Client: I have the PTS mannose transporter subunit IIA from Exiguobacterium and a 69-residue minibinder. How does the design sit?

Target: MEGTEELTLEQMAFMMILHSGNARSTIQEAIQTYKNGSYEAFEAQLATAREQLKEAHQTHFGQIQKEANGEKTDMSLLLLHAEDHLMSTQTMLDLTASLIEMMEQKIVNPNQEG

Starting binder: SPFSPRTKREIQAELDEAVLRLHRRFVRAHRAAVAAAGEEESEEEEEEWASATFRRIPRIASYLFNTLV

The two are predicted to dock like this:
């Protein structure tokens, strides 16, 4: 018999935490890469973090669908933690990208009009 | 009109605006996900989600500002 092709709610929470954690680690590395002056490597690392969070969000949508279909779990705190971890990591990614874009405009453009 | 590098205060103000845009984006995505799942959410349930989700944003923003700016 083929194995489990669908994840349980608990397994989905674990997958969300895993993918969000990997993305968070990648973002932290990207911040250090930017501070060390390697902008191209920084952008590649952000792209990697975006893909890792995309997987977490896809898993999260699957969790929502299972809950809407009536599936239940005793581990509601785990699911809450997984969502919190995902959203805080998405926040870190989005604000890092925005802040560095702002900073790159100032560095590149200070004398452009003068 | 003189051109000069932005101050830390100007960068902070722009970061504050980015946080507001992020908040609006997250609320819209949340409502879309709830609707796509065929569920309804009370105002109280949405407020609890928002409180939990946005509790950490100021700390994250402060960390990033202090680390990068």
């Amino acid at each position: 018999m083929e194995g489990t092709e669908e994840l349980t709610l608990e397994q989905m929470a674990f997958m969300m935490i895993l993918h969000s954690g990997n993305a968070r680690s990648t973002i932290q590395e990207a911040i250090q890469t930017y501070k060390n002056g390697s902008y191209e490597a920084f952008e590649a690392q952000l792209a990697t973090a975006r893909e890792q969070l995309k997987e977490a969000h896809q898993t999260h949508f699957g969790q929502i669908q299972k809950e809407a279909n009536g599936e239940k779990t005793d581990m509601s705190l785990l699911l809450l933690h997984a969502e919190d971890h995902l959203m805080s990591t998405q926040t870190m990614l989005d604000l890092t990208a925005s802040l560095i874009e702002m900073m790159e405009q100032k560095i590149v453009n200070p004398n452009q009009e003068g | 009109s003189p051109f000069s590098p932005r101050t830390k205060r100007e960068i902070q103000a722009e970061l504050d605006e980015a946080v507001l845009r992020l908040h609006r984006r997250f609320v819209r995505a949340h409502r879309a996900a709830v609707a796509a799942a065929g569920e309804e959410e009370s105002e109280e349930e949405e407020e609890e989600w928002a409180s939990a989700t946005f509790r950490r944003i100021p700390r994250i923003a402060s960390y990033l500002f202090n680390t990068l700016v």

Consultant: The structures and binding outcomes here are all computational predictions, with no measurement behind them. Two binder helices lie against a helical face of the target. From the first, V19, L22 and F26 cover a strip running from target M87 to L95, while R25 forms a salt bridge with target D94. From the second, I57, I60, L64 and L68 follow the target's surface from S88 to M103, and R56 pairs with target D84.

Client: What does A18L do in the first helix?

Consultant: Predicted binding is essentially unchanged. Alanine only grazes target L95 and S98, whereas leucine rests against both and reaches M102. However, binder V19, L22 and F26 each lose a contact, which may offset the gain. The starting design remains the parent sequence.

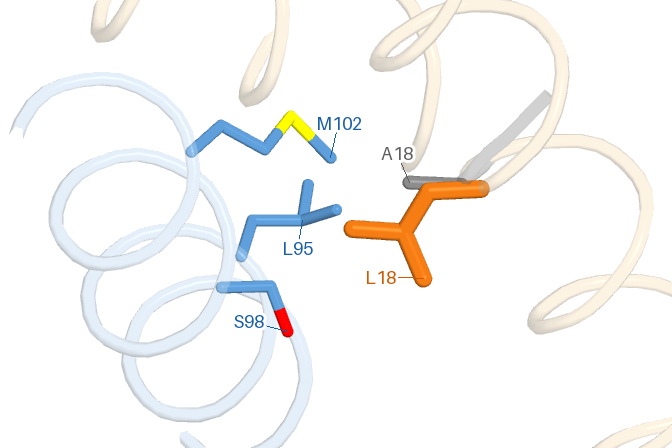
A18L beside target L95, S98 and M102, with the old side chain gray, the new one orange and target residues blue. Only one of the repeated predictions is pictured each time, with dashes for its possible hydrogen bonds; the text goes by what most predictions agree on, which may be fewer bonds.

Client: And E14F, a turn earlier?

Consultant: It is predicted to weaken binding. Glutamate lies against target M102, and phenylalanine keeps that contact while adding S98. Covering more surface does not help here, and the contacts do not reveal why.

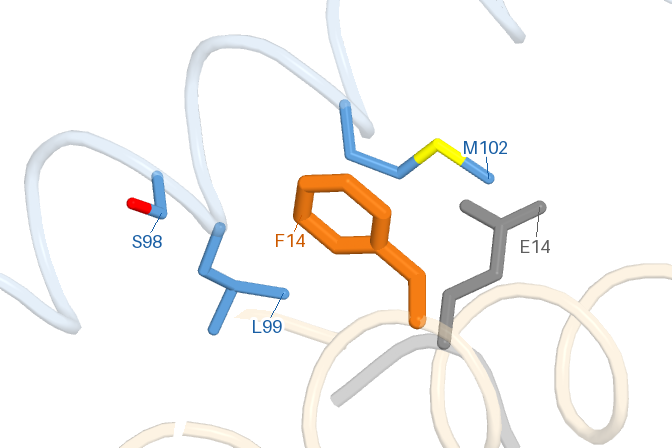
E14F with target S98, L99 and M102.

Client: What about I60E in the second helix?

Consultant: The modelled interface deteriorates. Isoleucine nestles against target S88, T91 and M92, and glutamate gives these up for a salt bridge with target R24. The charge pair probably cannot repay the loss of close, water-excluding packing.

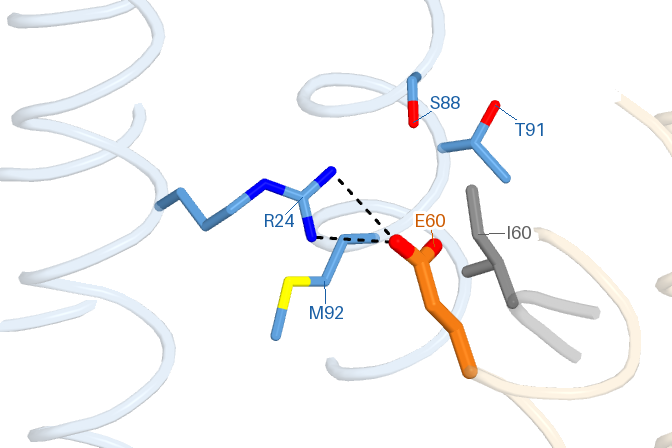
I60E with target R24, S88, T91 and M92.

Client: How does E14W fare?

Consultant: This variant is expected to reduce affinity. Tryptophan spreads beyond target M102 onto S98 and L99, yet does no better than the parent sequence. With both aromatics falling short, the position may prefer glutamate's charge or flexibility to bulk.

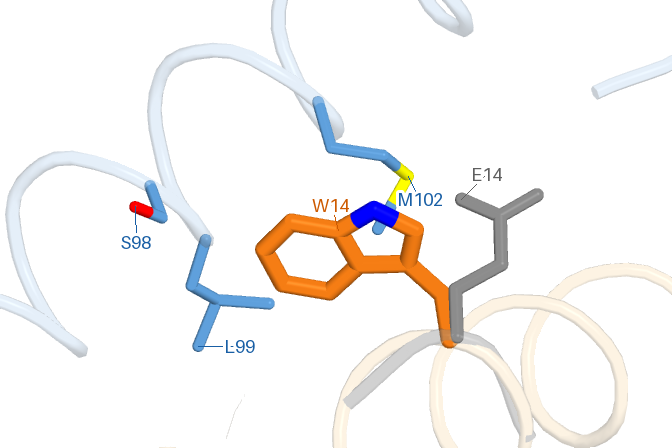
E14W with target S98, L99 and M102.

Client: And E14P?

Consultant: Predicted binding weakens sharply, although proline still touches target M102. Besides removing the charge, proline lacks the backbone hydrogen-bond donor that a helix uses, so distortion of the first helix could explain the larger penalty.

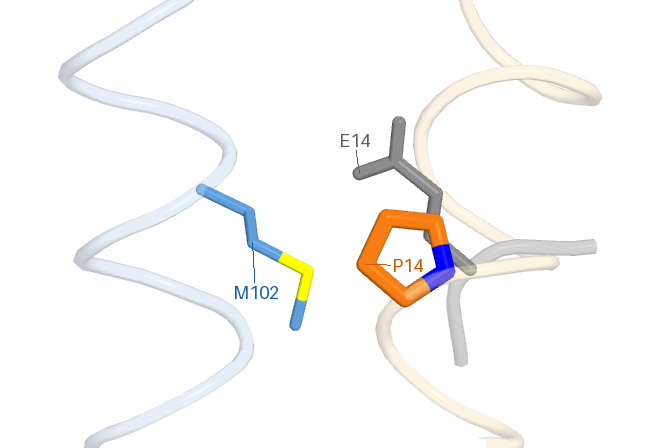
E14P with target M102.

Client: What happens with F26R?

Consultant: The modelled interface gets worse. Phenylalanine lies on target M87 and Q90, while arginine keeps M87 and hydrogen-bonds to T91. Binder T53 and I57 also lose their contacts with target M87 and T91, respectively, suggesting that the ring supports packing by both helices.

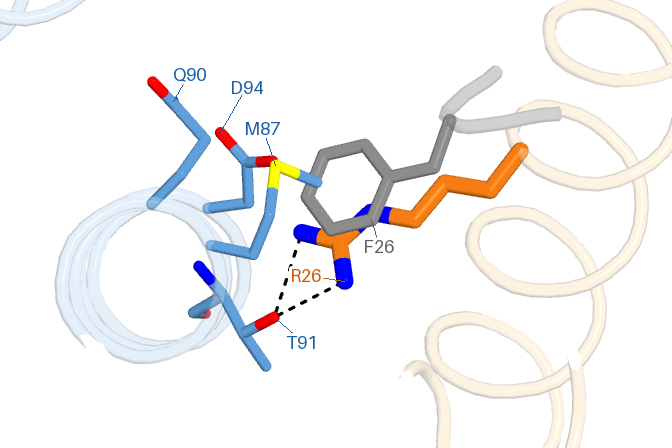
F26R with target M87, Q90, T91 and D94.

Client: How about A33I, further along that helix?

Consultant: Affinity is expected to fall. Isoleucine makes fuller contact with target I64, which alanine only brushes, but binder T53 comes away from target M87. The branched side chain may nudge the helices out of their fit.

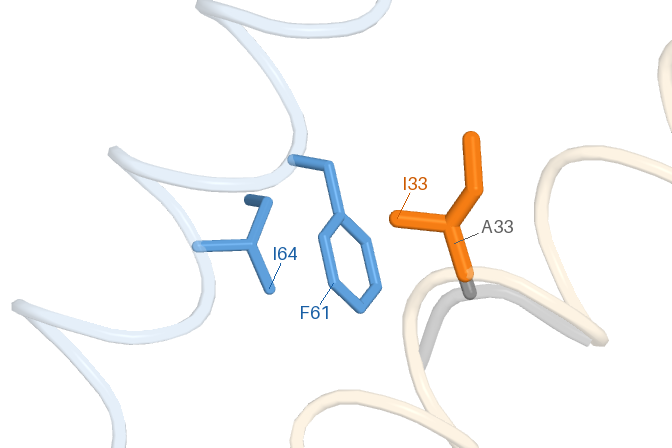
A33I with target F61 and I64.

Client: What does L68H do at the end of the second helix?

Consultant: It is predicted to weaken binding greatly. Leucine sits among target K35, L99, I100 and M103, and with histidine the binder has no reliable placement. A polar ring probably suits this largely hydrophobic pocket poorly.

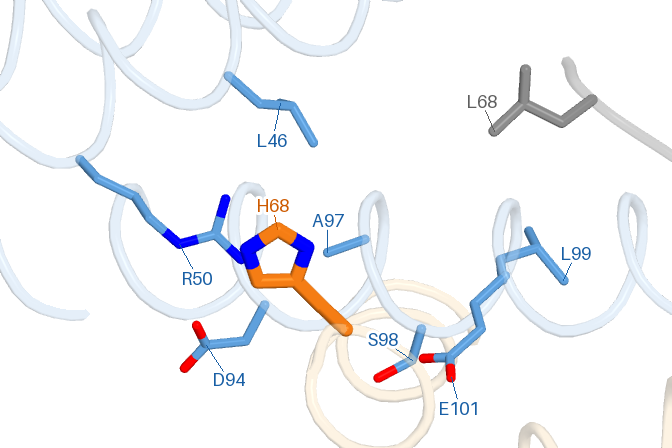
L68H laid onto the parent sequence's pose, with nearby target residues including D94, S98 and L99.

Client: And its neighbour, V69Y?

Consultant: The modelled interface deteriorates severely. The terminal valine rests on target L99, but tyrosine leaves the binding arrangement uncertain. The ring may be too large, though no dependable contacts are available to confirm that.

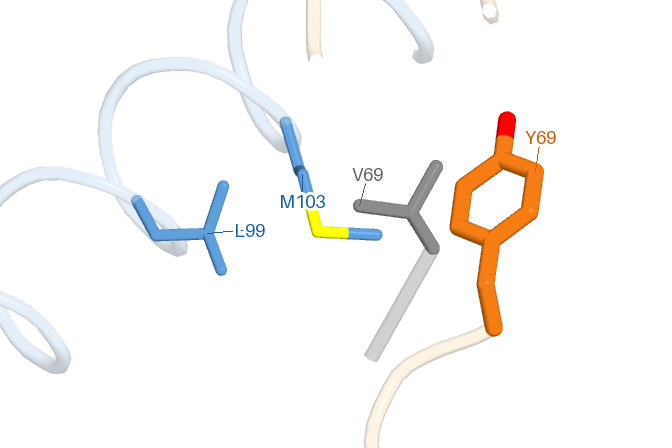
V69Y with target L99 and M103.

Client: What about F3H, in the loop at the other end?

Consultant: That is expected to reduce affinity. Phenylalanine leans on target N109 and P110, whereas histidine finds no lasting partner. A hydrophobic ring seems to help hold this loop against the target.

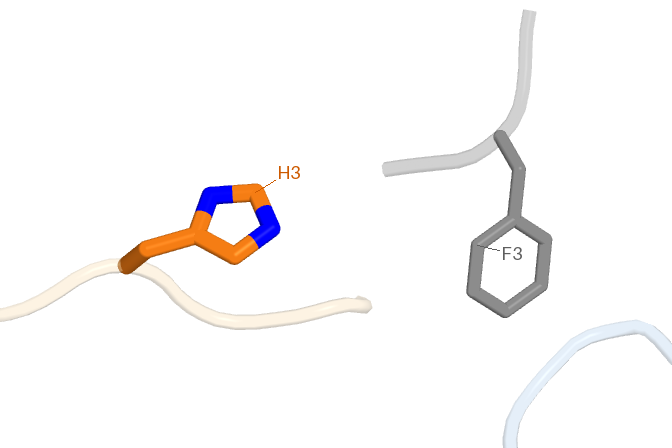
F3H with the old binder laid onto the new pose and no target residue close enough to draw.

Client: How does L15K turn out?

Consultant: Predicted binding is much weaker. Leucine only skims target L95 and M102, yet lysine leaves no trustworthy pose. A charge may be costly beside these nonpolar residues, or it may disturb the binder's own packing.

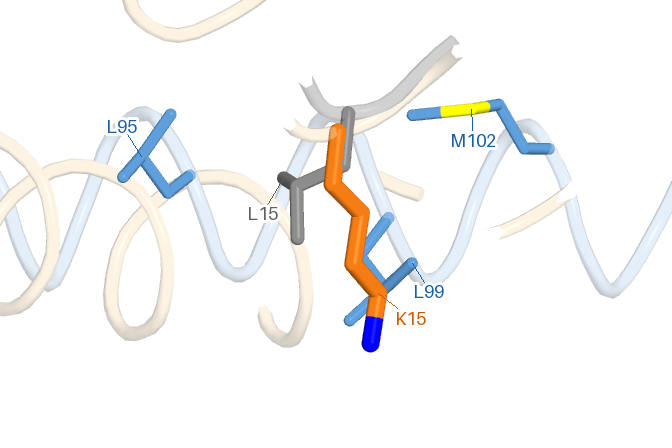
L15K laid onto the parent sequence's pose, with target L95, L99 and M102.

Client: And E10Y?

Consultant: Expected affinity stays about level. Glutamate has no persistent partner in the starting design, and tyrosine reaches target K106 and G114. Contacts by the target's tail may be too exposed to add much.

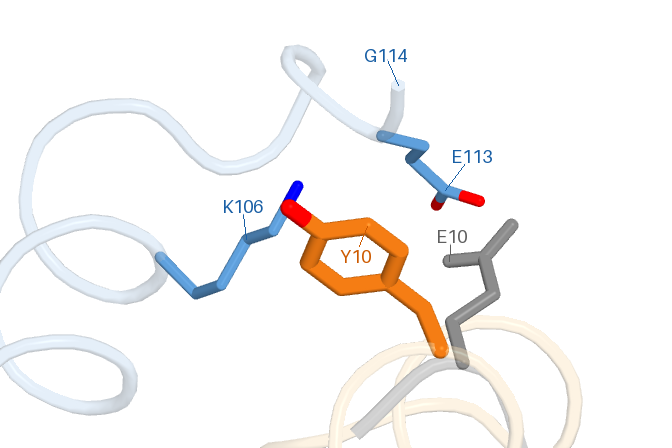
E10Y with target K106, E113 and G114.

Client: What comes of R6E, at the start of the first helix?

Consultant: It is predicted to strengthen binding, and becomes the parent sequence. Neither arginine nor glutamate holds a steady target contact. Binder F3 gains target M103, and binder T7 and E10 engage target K106, but these contacts also appear in weaker variants, so they cannot by themselves explain the gain. Negative charge might stabilize the helix's amino end or suit the nearby target lysine.

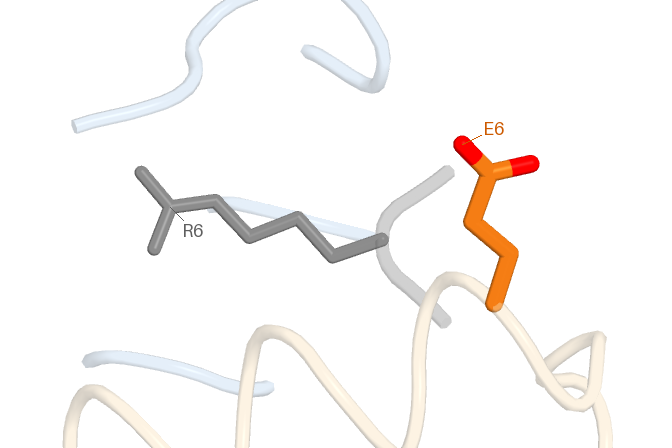
R6E with the old binder laid onto the new pose and no target residue within drawing distance.

Client: With R6E in place, what does L64E do?

Consultant: Expected affinity drops steeply. Leucine sits on target L95 and T96, while glutamate keeps no stable contact. The binder shifts, and its F3, T7 and I11 lose their hold around target K106 and I107. Burying a charge here is probably costly enough to displace it.

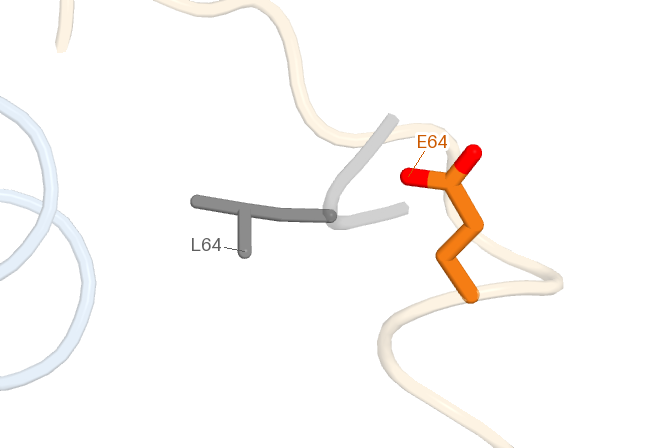
L64E with the old binder laid onto the new pose and no target residue near enough to show.

Client: How about T7E?

Consultant: The modelled interface is neither better nor worse. Threonine lies against target K106, whereas glutamate only grazes K106 and P110. A salt bridge that binder E14 makes with target K106 in the parent sequence also disappears. This edge appears tolerant, and T7 stays.

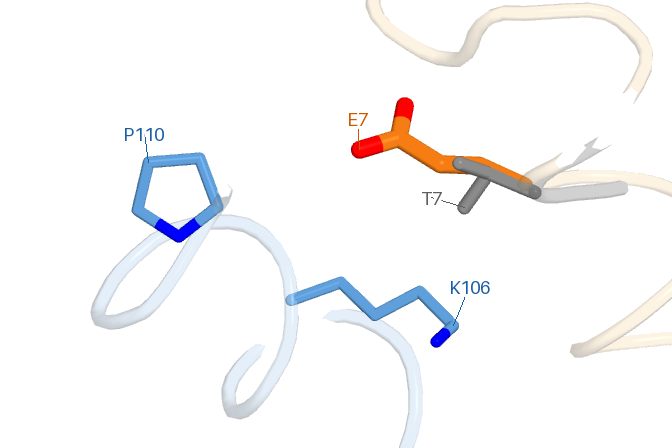
T7E with target K106 and P110.

Client: What does R56M do in the second helix?

Consultant: It is expected to enhance affinity, so it joins R6E in the parent sequence. Arginine's salt bridge with target D84 gives way to methionine packing against M87, S88 and T91, and binder W49 also settles on target M87. A flexible nonpolar chain plausibly gains more by covering this patch than arginine does from its charge pair.

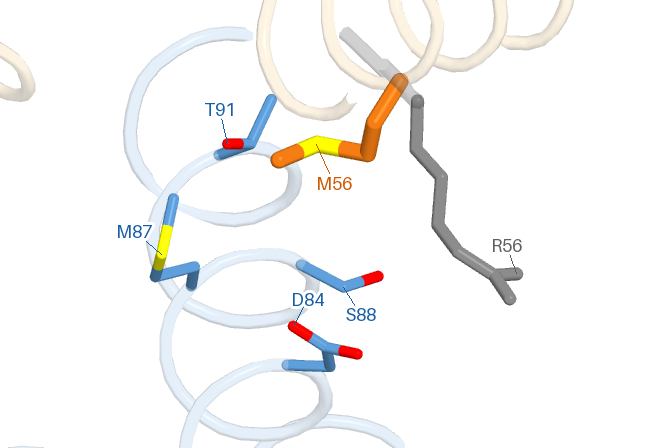
R56M with target D84, M87, S88 and T91.

Client: And L15M?

Consultant: Predicted binding hardly moves, and leucine is kept. Methionine turns light touches on target L95, L99 and M102 into fuller contacts, while binder V19 loses target L95. Set beside L15K, this suggests that staying nonpolar matters more than exact shape.

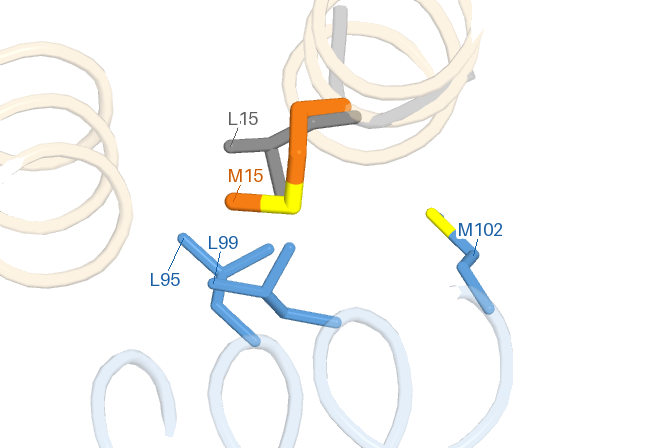
L15M with target L95, L99 and M102.

Client: Which design comes out best overall?

Consultant: R6E+R56M, which is predicted to bind more strongly than the starting design and has a confidently modelled interface.

Final binder: SPFSPETKREIQAELDEAVLRLHRRFVRAHRAAVAAAGEEESEEEEEEWASATFRMIPRIASYLFNTLV

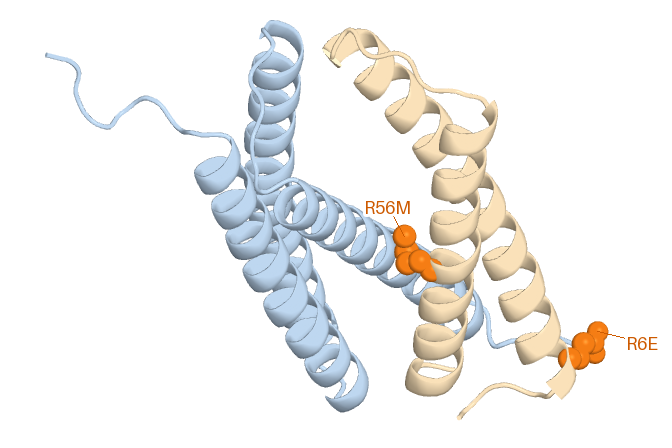
The final complex, with the target pale blue, the binder pale orange and the side chains changed by R6E+R56M as orange spheres.

Client: What does this target want from a binder?

Consultant: The predictions favor continuous nonpolar cover along the target helix from M87 to M103. Binder F26 and M56 supply an aromatic ring and a flexible chain around target M87 and T91, while I60, L64 and L68 continue the strip with aliphatic side chains. Position 15 suits leucine or methionine, position 69 a compact valine, and position 3 phenylalanine.

Charge is favored at the margins, with glutamate at binder positions 6 and 14. The final model also pairs binder E10 with target K106 and binder R25 with target D94, though E10 appears replaceable and R25 is untested.

The predictions argue against charges at binder positions 15, 26, 60 and 64, histidine at 3 or 68, proline or aromatics at 14, and added bulk at 33 or 69. Extra contacts alone are a poor guide, since they can come at the expense of the surrounding fit.